# Designing a minibinder for an HNH homing endonuclease

A tryptophan sits on a strand of this HNH homing endonuclease, in a site rich in aromatic and positively charged side chains. The starting design is an 82-residue minibinder. All structures and binding outcomes here are computer predictions, not measurements.

Target: MIEIWKDIPNFEGIYQISNTGKVKSIERIVVCSDGQLKPVKERLISFGDNGHGYKFCYLWKNNKSYRHYIHRLVADAFVNNPNPKNYTEINHINSITYDNNYINLEWCNRSLNMKAAYKAGHRDNHKKIKYSNKPIFKYGK

Starting binder: QEEVDYEDLQLIEQYPLPPGPVLFQNEDTGDVYVALADEEGDLVNNPVKVNYDGLLRILASEDFDLEEFGKQINKEEILKLQ

In silico complex, binder last:
């Protein structure tokens, strides 16, 4: 599979999304507050998880964070939406929510997504879980 | 001044899933930062530079309390090691 990259809307020249579900910061020059030029290296952006396998990232612009779901970035860029008026949600075809390859994504309506969630669990979605376990933290290098 | 180079930050860890602490590291300097994420995962404060080893001890504590941690971040006092 050939990996294709596109600018993320509102982040042109800053971040790109791939058809395989990767996000990168683009090599560029930024102007610091003192007027000096700072080179920014190209690098892959690491992802968070919303607790259900849905991956997201924090994108930075004008010293503000913008959280984006990876599946939405991929679908917006690479997945044809046959009914944009009614299909506003995205389904993972193999039901693996961290698999954001564009071939695993399809646009769908809210009713189909809610039926899938209902069939999968019959769970109270208002229940909050307070975790007492702590993760094992590691430096990113 | 000590401005955060947001373009250099990478997410390195989140506790354990939203809501909770989210850790970033500047890949060029190695500096570690913490912010809080709400239930949707949005950051509710700008990342604050922290001493990583001190933060790990706080996060690993059996007495860890997210609400109290959030109050300490807002005071910028949370990661002075005793």
């Amino acid at each position: 599979m050939i990996e294709i990259w596109k600018d993320i809307p509102n982040f042109e020249g800053i971040y790109q999304i791939s058809n395989t579900g990767k996000v990168k910061s683009i090599e560029r020059i930024v102007v610091c507050s003192d007027g000096q030029l700072k080179p920014v290296k190209e690098r892959l952006i690491s992802f968070g998880d919303n607790g259900h396998g849905y991956k997201f990232c924090y994108l930075w612009k004008n010293n503000k964070s913008y959280r984006h779901y990876i599946h939405r970035l991929v679908a917006d860029a690479f997945v044809n939406n046959p009914n944009p008026k009614n299909y506003t949600e995205i389904n993972h075809i193999n039901s693996i929510t961290y698999d954001n390859n564009y071939i695993n994504l399809e646009w769908c309506n809210r009713s189909l997504n809610m039926k899938a969630a209902y069939k999968a669990g019959h769970r109270d979605n208002h229940k909050k879980i307070k975790y007492s376990n702590k993760p094992i933290f590691k430096y990113g290098k | 001044q000590e401005e955060v180079d947001y373009e250099d930050l990478q997410l390195i860890e989140q506790y354990p899933l939203p809501p909770g602490p989210v850790l970033f590291q500047n890949e060029d300097t190695g500096d570690v930062y913490v912010a809080l994420a709400d239930e949707e995962g949005d950051l509710v404060n700008n990342p604050v530079k922290v001493n990583y080893d001190g933060l790990l001890r706080i996060l690993a504590s059996e007495d860890f309390d997210l609400e109290e941690f959030g109050k300490q971040i807002n005071k910028e006092e949370i990661l002075k090691l005793q």

Each candidate makes substitutions in the template, the best binder so far, and is compared with it.

## Candidate 1

Problem: Binder loop residue Y6 rests on the target's W60 and N63. Strand residues E13 and L23 meet the target's F137, and loop residue P18 grazes its D49. Should Y6→M, E13→K, P18→T and L23→I weaken predicted binding?

Solution: Yes, it is predicted to weaken. The binder shifts, M6 keeps only W60, and the other three hold no steady contact. Reduced packing around the target's F137 may contribute.

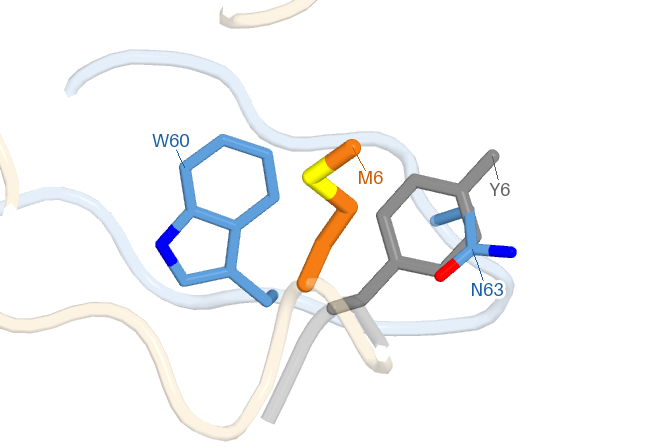
Y6→M beside target W60 and N63, with the old side chain gray, the new one orange and the target blue. Dashes in these pictures mark polar contacts in a single prediction; the text goes by what most predictions agree on, which may be fewer bonds.

## Candidate 2

Problem: Binder Y6 and L23 pack as before, while strand residue I12 brushes the target's K138 and loop residue N46 its N63. Is Y6→P with I12→F, L23→A and N46→E an upgrade?

Solution: No, a large predicted downgrade, with no reliable binding arrangement. Proline and alanine both remove packing surface, though neither is tested alone.

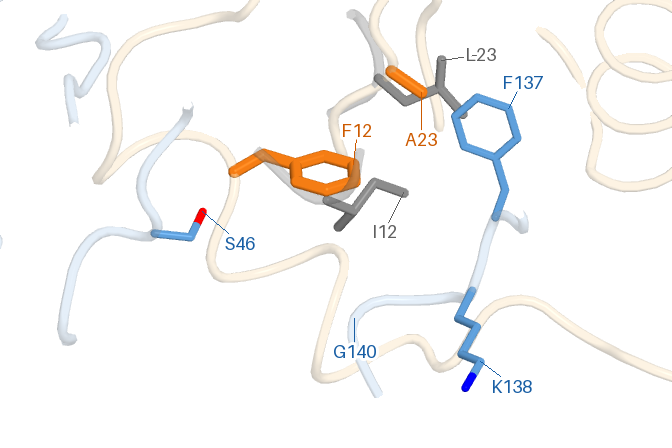
I12→F and L23→A, overlaid on the template's pose, near target S46, F137 and K138.

## Candidate 3

Problem: In the binder's loops, D28 forms salt bridges with the target's K41 and R43, E39 pairs with its K128, and E3 skims its S33. Strand residue L9 grazes target W60. What is the verdict on E3→A, L9→I, D28→T and E39→T: tighter, looser or the same?

Solution: Much looser in the prediction, which settles on no convincing complex. Removing three acids plausibly costs attraction to this basic surface.

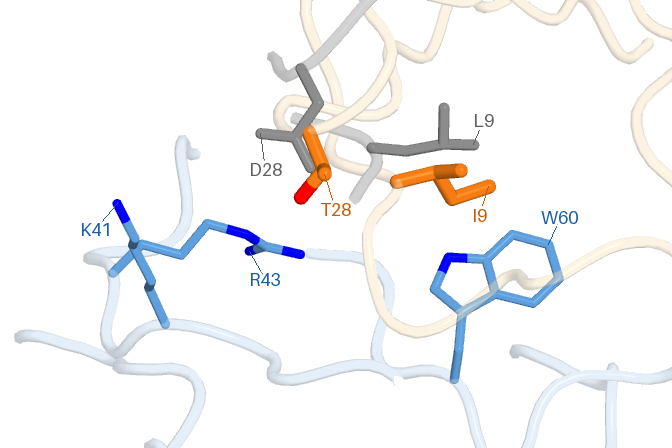
D28→T and L9→I with target K41, R43 and W60.

## Candidate 4

Problem: Binder Y6 covers target W60 and N63. Loop residue Y15 lies along target N133, K134 and P135, hydrogen bonding to the N133 backbone. Do Y6→P and Y15→F push affinity up or down?

Solution: Predicted affinity goes far down, and the binder's placement becomes uncertain. Phenylalanine lacks tyrosine's hydroxyl, but Y6→P, shared with candidate 2, is also a suspect.

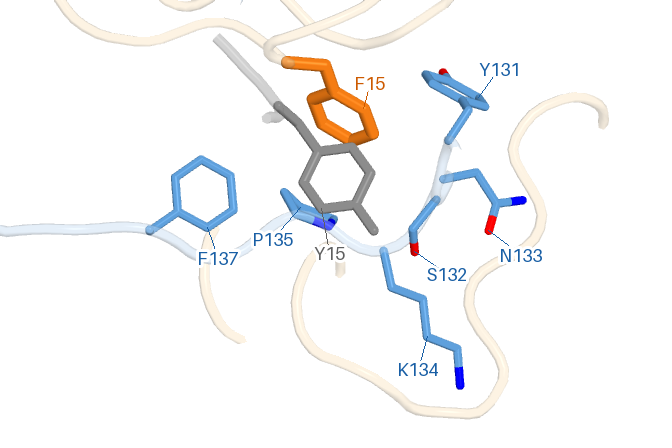
Y15→F near target N133, K134 and P135.

## Candidate 5

Problem: L11, on the binder's first strand, makes a backbone hydrogen bond to target S46 and sits against G48. Is binding worse or better with L11→M?

Solution: Far worse, as modelled, with no dependable pose. Methionine could make the same backbone bond, so leucine's branched shape probably helps seat the strand.

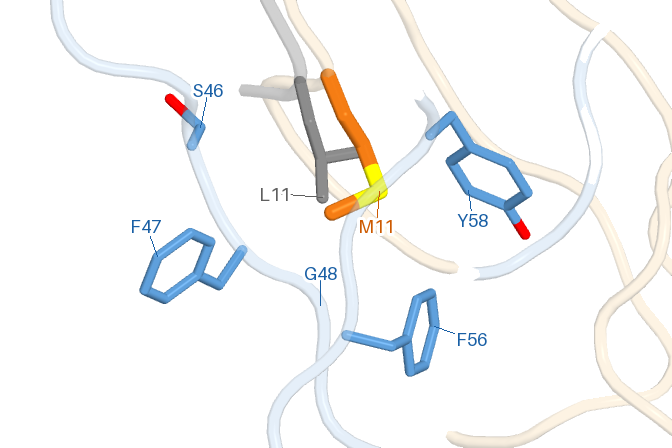
L11→M near target S46, G48, F56 and Y58.

## Candidate 6

Problem: Binder loop residue L17 packs against target G51 and Y131. Loop residue N45 and helix residues D53 and I58 have no steady partners. Should L17→M, N45→T, D53→E and I58→F bind worse than the template?

Solution: No, better binding is predicted, and this becomes the template. M17 only brushes target N50 and N133, and the other three remain unengaged. Elsewhere, binder L9, Q14 and V22 gain packing on target W60, F56 and Y58 respectively, while bonds to target R67 are lost. The added packing may outweigh that loss, but no single substitution can be credited.

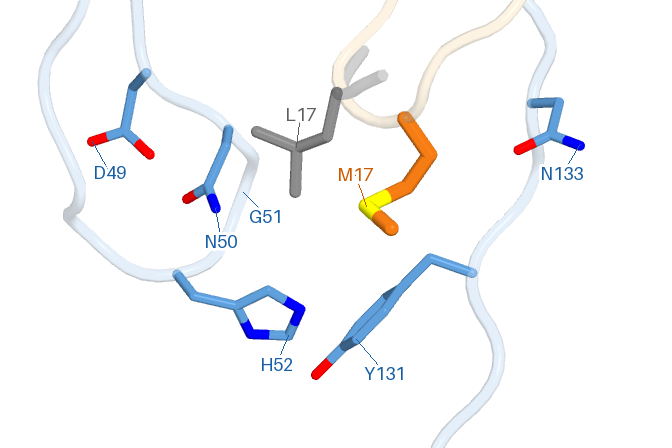
L17→M near target N50, G51, Y131 and N133.

## Candidate 7

Problem: Binder loop residue E62 just reaches the target's K134. Is E62→D an upgrade?

Solution: No, more of a predicted sidegrade, so the template stands. D62 forms a salt bridge with K134, and binder L59 gains target P135. Water may compete with the new ion pair, leaving little net benefit.

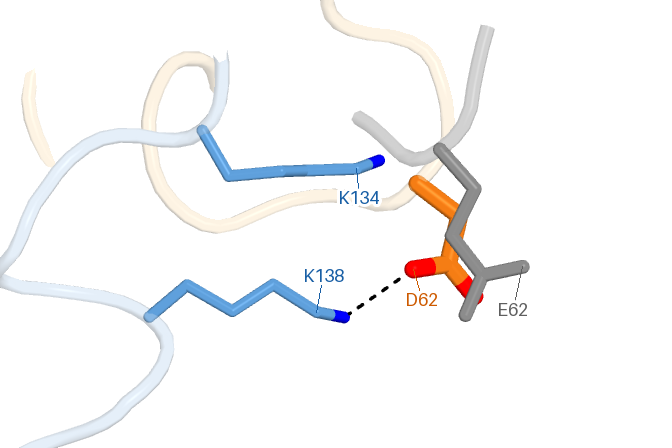
E62→D with target K134 and K138.

## Candidate 8

Problem: Binder loop residue D5 forms a salt bridge with target K38. Is D5→E tighter, looser or the same?

Solution: Much looser, by prediction. E5 lies against target C32 instead, the binder shifts, and its D8 loses the bridge to target R43. The charge is unchanged, so aspartate's shorter reach seems to matter.

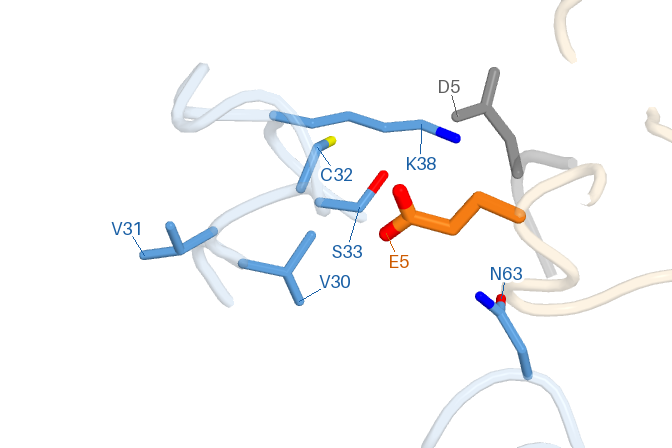
D5→E near target C32, S33 and K38.

## Candidate 9

Problem: Y52, in the binder's first helix, leans on target Y139. Does Y52→K move affinity up or down?

Solution: Down, in the calculation. K52 finds no steady partner, and the shifted binder loses packing on target F56, Y58 and N133. Lysine probably replaces the ring poorly, and adds positive charge facing a basic target.

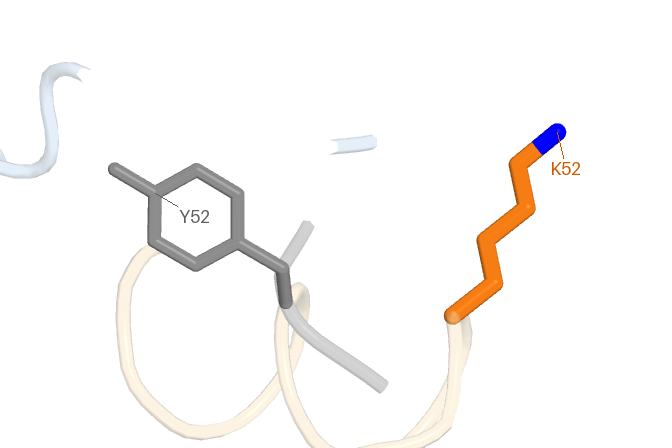
Y52→K, with the old binder overlaid on the new pose and no target residue close enough to draw.

## Candidate 10

Problem: On the binder's first strand, Q10 hydrogen bonds to target L44 and S46, while L11 bonds to S46 and contacts F56 and Y58. In its loops, E27 pairs with target R43, and L43 nestles against Y58, W60 and S65. Is binding worse or better with Q10→E, L11→F, E27→P and L43→A?

Solution: Far worse is the prediction, with no credible placement. Glutamate lacks glutamine's hydrogen-bond donor, proline removes a charge and alanine gives up packing, while position 11 loses its leucine again. Any of these could contribute.

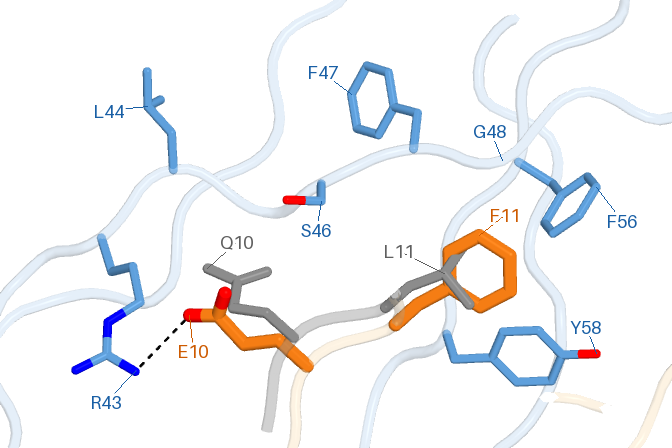
L11→F and Q10→E near target L44, S46, F56 and Y58.

## Candidate 11

Problem: Binder loop residue G41 offers only a backbone hydrogen bond to target Y58. Should G41→E bind worse than the template?

Solution: No, it is expected to bind better, and becomes the template. E41 keeps that bond and packs against target F56 and R67. As the pose adjusts, binder E40 regains its backbone bond to R67. Glutamate likely fills empty space while placing negative charge near an arginine.

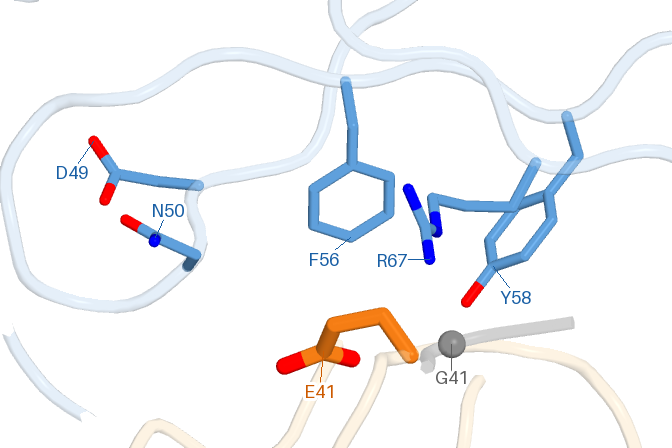
G41→E with target F56, Y58 and R67.

## Candidate 12

Problem: In the binder's loops, E39 now has no steady partner and P47 rests on target W60. Is E39→Y with P47→K an upgrade?

Solution: No, a steep predicted downgrade, leaving the binding mode unresolved. Losing proline's rigid contact with the tryptophan may hurt, as may the more positive overall charge.

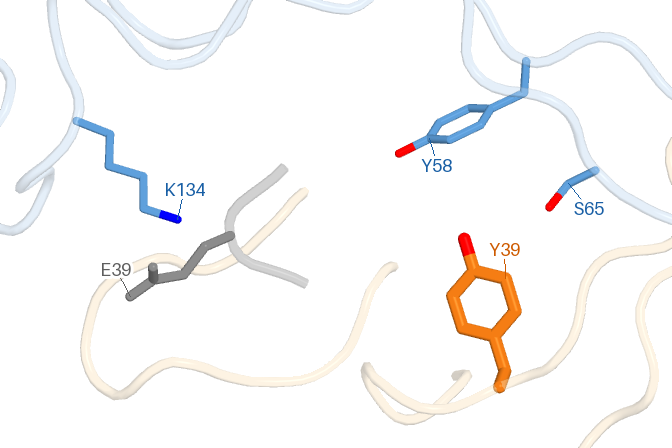
E39→Y, overlaid on the template's pose, near target Y58, S65 and K134.

## Candidate 13

Problem: Binder loop residues Y15 and P18 make no lasting target contact in this template. What is the verdict on Y15→R with P18→M: tighter, looser or the same?

Solution: Tighter, as predicted, and both are carried forward. R15 packs against target I136, while M18 stays unengaged. In the shifted pose, binder D28 bridges to target K41, and binder E41 adds contact with target N50 and a hydrogen bond to Y69. The benefit may come partly from this reseating and cannot be split between the substitutions.

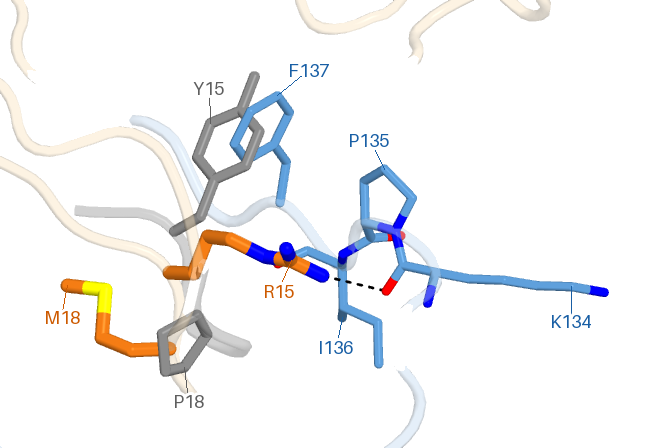
Y15→R and P18→M near target K134, P135, I136 and F137.

## Candidate 14

Problem: Binder E13 grazes target Y139, and R15 lies on target I136. K75 and E77, in the binder's second helix, have no steady partners. Do E13→S, R15→Y, K75→S and E77→K push affinity up or down?

Solution: Predicted affinity goes down. The binder moves, and none of the new residues holds a contact. Losing the I136 packing is one possible cause.

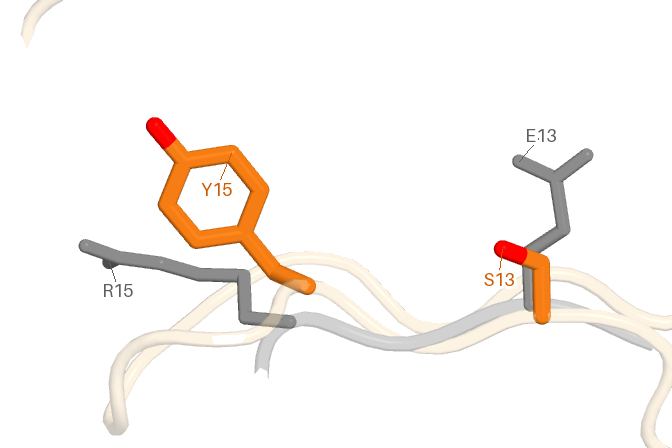
R15→Y and E13→S, with the old binder overlaid on the new pose and no target residue within drawing range.

## Candidate 15

Problem: Binder E3 now hydrogen bonds to target S33, and F24, on the second strand, packs against target Y58 and W60. Is binding worse or better with E3→Y and F24→I?

Solution: Much worse, computationally, and no trustworthy pose emerges. Isoleucine probably covers the two rings less well than phenylalanine, though losing the acid at position 3 could matter too.

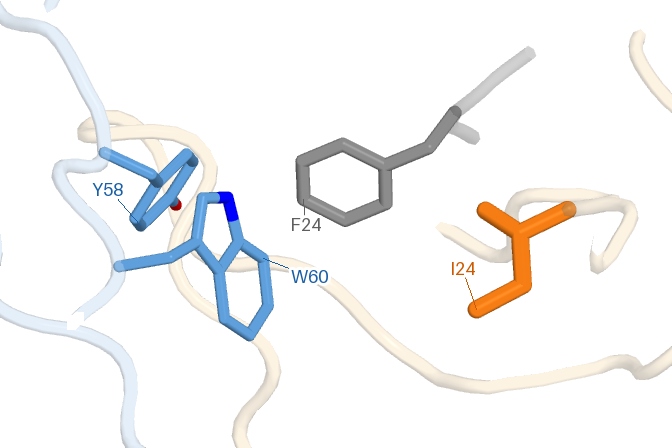
F24→I, overlaid on the template's pose, with target Y58 and W60.

## Candidate 16

Problem: Binder R15 touches target I136, and M17 touches G51. Binder E41 engages target N50, F56, Y58, R67 and Y69, while L43 meets Y58, W60 and S65. Should R15→Y, M17→K, E41→D and L43→D bind worse than the template?

Solution: Yes, far worse by prediction. In the altered pose, Y15 reaches target P135, K17 holds nothing, and the aspartates only skim the target around Y66. Aspartate is probably too short at 41 and too polar at 43.

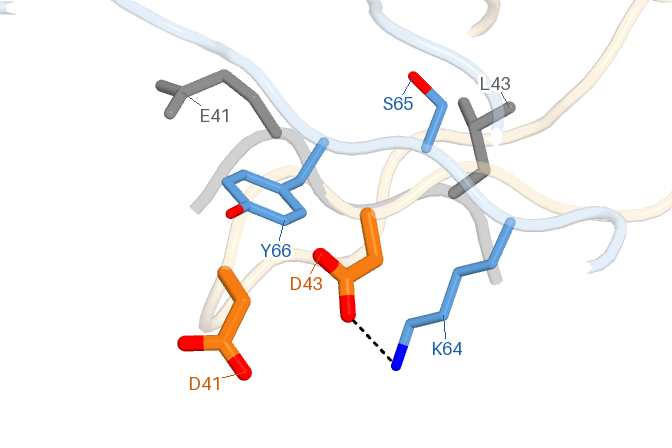
E41→D and L43→D near target K64, S65 and Y66, with the old binder overlaid on the new pose.

## Candidate 17

Problem: Binder E13 brushes target Y139, and helix residue L56 has no steady partner. Is E13→R with L56→F an upgrade?

Solution: No, a major predicted downgrade. The binder shifts and neither new residue engages the target. The contacts do not explain the drop, though the charge reversal might contribute.

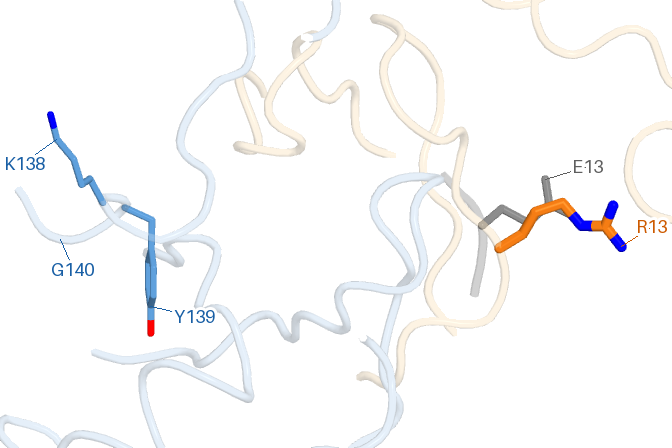
E13→R near target K138, Y139 and G140.

## Candidate 18

Problem: Binder loop residue P16 sits against target K138. Is P16→E tighter, looser or the same?

Solution: About the same in the model, so proline stays. E16 lightly touches target D49, N50, G51, K134 and I136, suggesting that the proline's contact is dispensable.

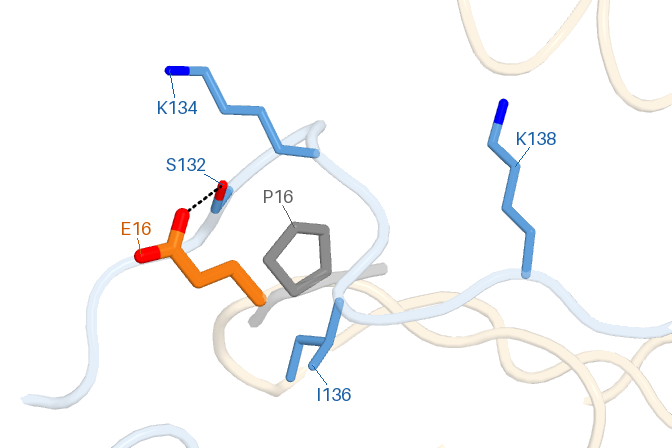
P16→E near target K134, I136 and K138.

## Candidate 19

Problem: Binder loop residue D8 bridges to target K38 and R43, and D28 to target K41 and R43. Binder Q10 bonds to target L44 and S46, while L43 meets Y58, W60 and S65. Do D8→E, Q10→R, D28→N and L43→Y send affinity up or down?

Solution: Sharply down, the prediction says. E8 keeps only K38, R10 loses the hydrogen bonds, N28 disengages, and Y43 moves to target K64 and Y66 as the binder shifts. New bonds elsewhere apparently cannot offset the loss of several anchors.

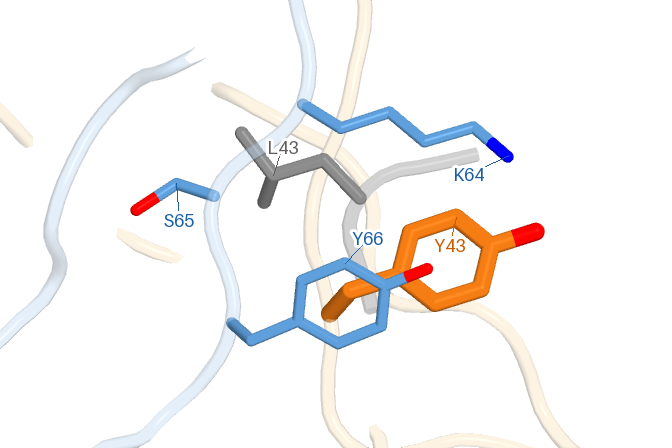
L43→Y near target K64, S65 and Y66, with the old binder overlaid on the new pose.

## What the target wants

The best design is candidate 13, carrying Y15→R, L17→M, P18→M, G41→E, N45→T, D53→E and I58→F. It is predicted to bind far better than the start, with a confidently modelled interface.

Final binder: QEEVDYEDLQLIEQRPMMPGPVLFQNEDTGDVYVALADEEEDLVTNPVKVNYEGLLRFLASEDFDLEEFGKQINKEEILKLQ

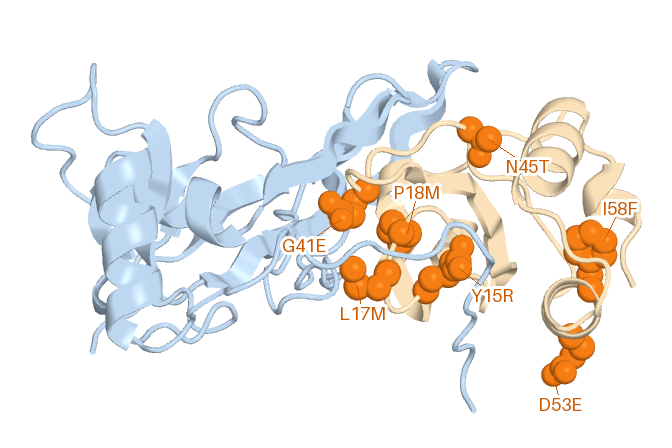
The final complex, with the target pale blue, the binder pale orange and the changed side chains as orange spheres.

The predictions favor covering the target's Y58 and W60 with aromatic and nonpolar side chains: binder Y6, L11, F24, L43 and P47. Binder Q10 and L11 also hydrogen bond to target S46. Only leucine at 11 is tested alone, and even methionine replaces it poorly.

They also favor acids of suitable length facing the target's basic residues. Binder D5, E7, D8, E27 and D28 serve target K38, K41 and R43, with aspartate preferred over glutamate at 5. Glutamate at binder 41 improves predicted binding on its own, packing against target F56 and R67. At the edge, binder R15 and L59 meet target I136 and F137, while positions 16 and 62 tolerate the acids tried.

The predictions argue against stripping those anchoring acids, removing packing from the aromatic patch or putting lysine at binder 52. They also caution against assuming that a similar side chain is harmless, or that an extra salt bridge must help.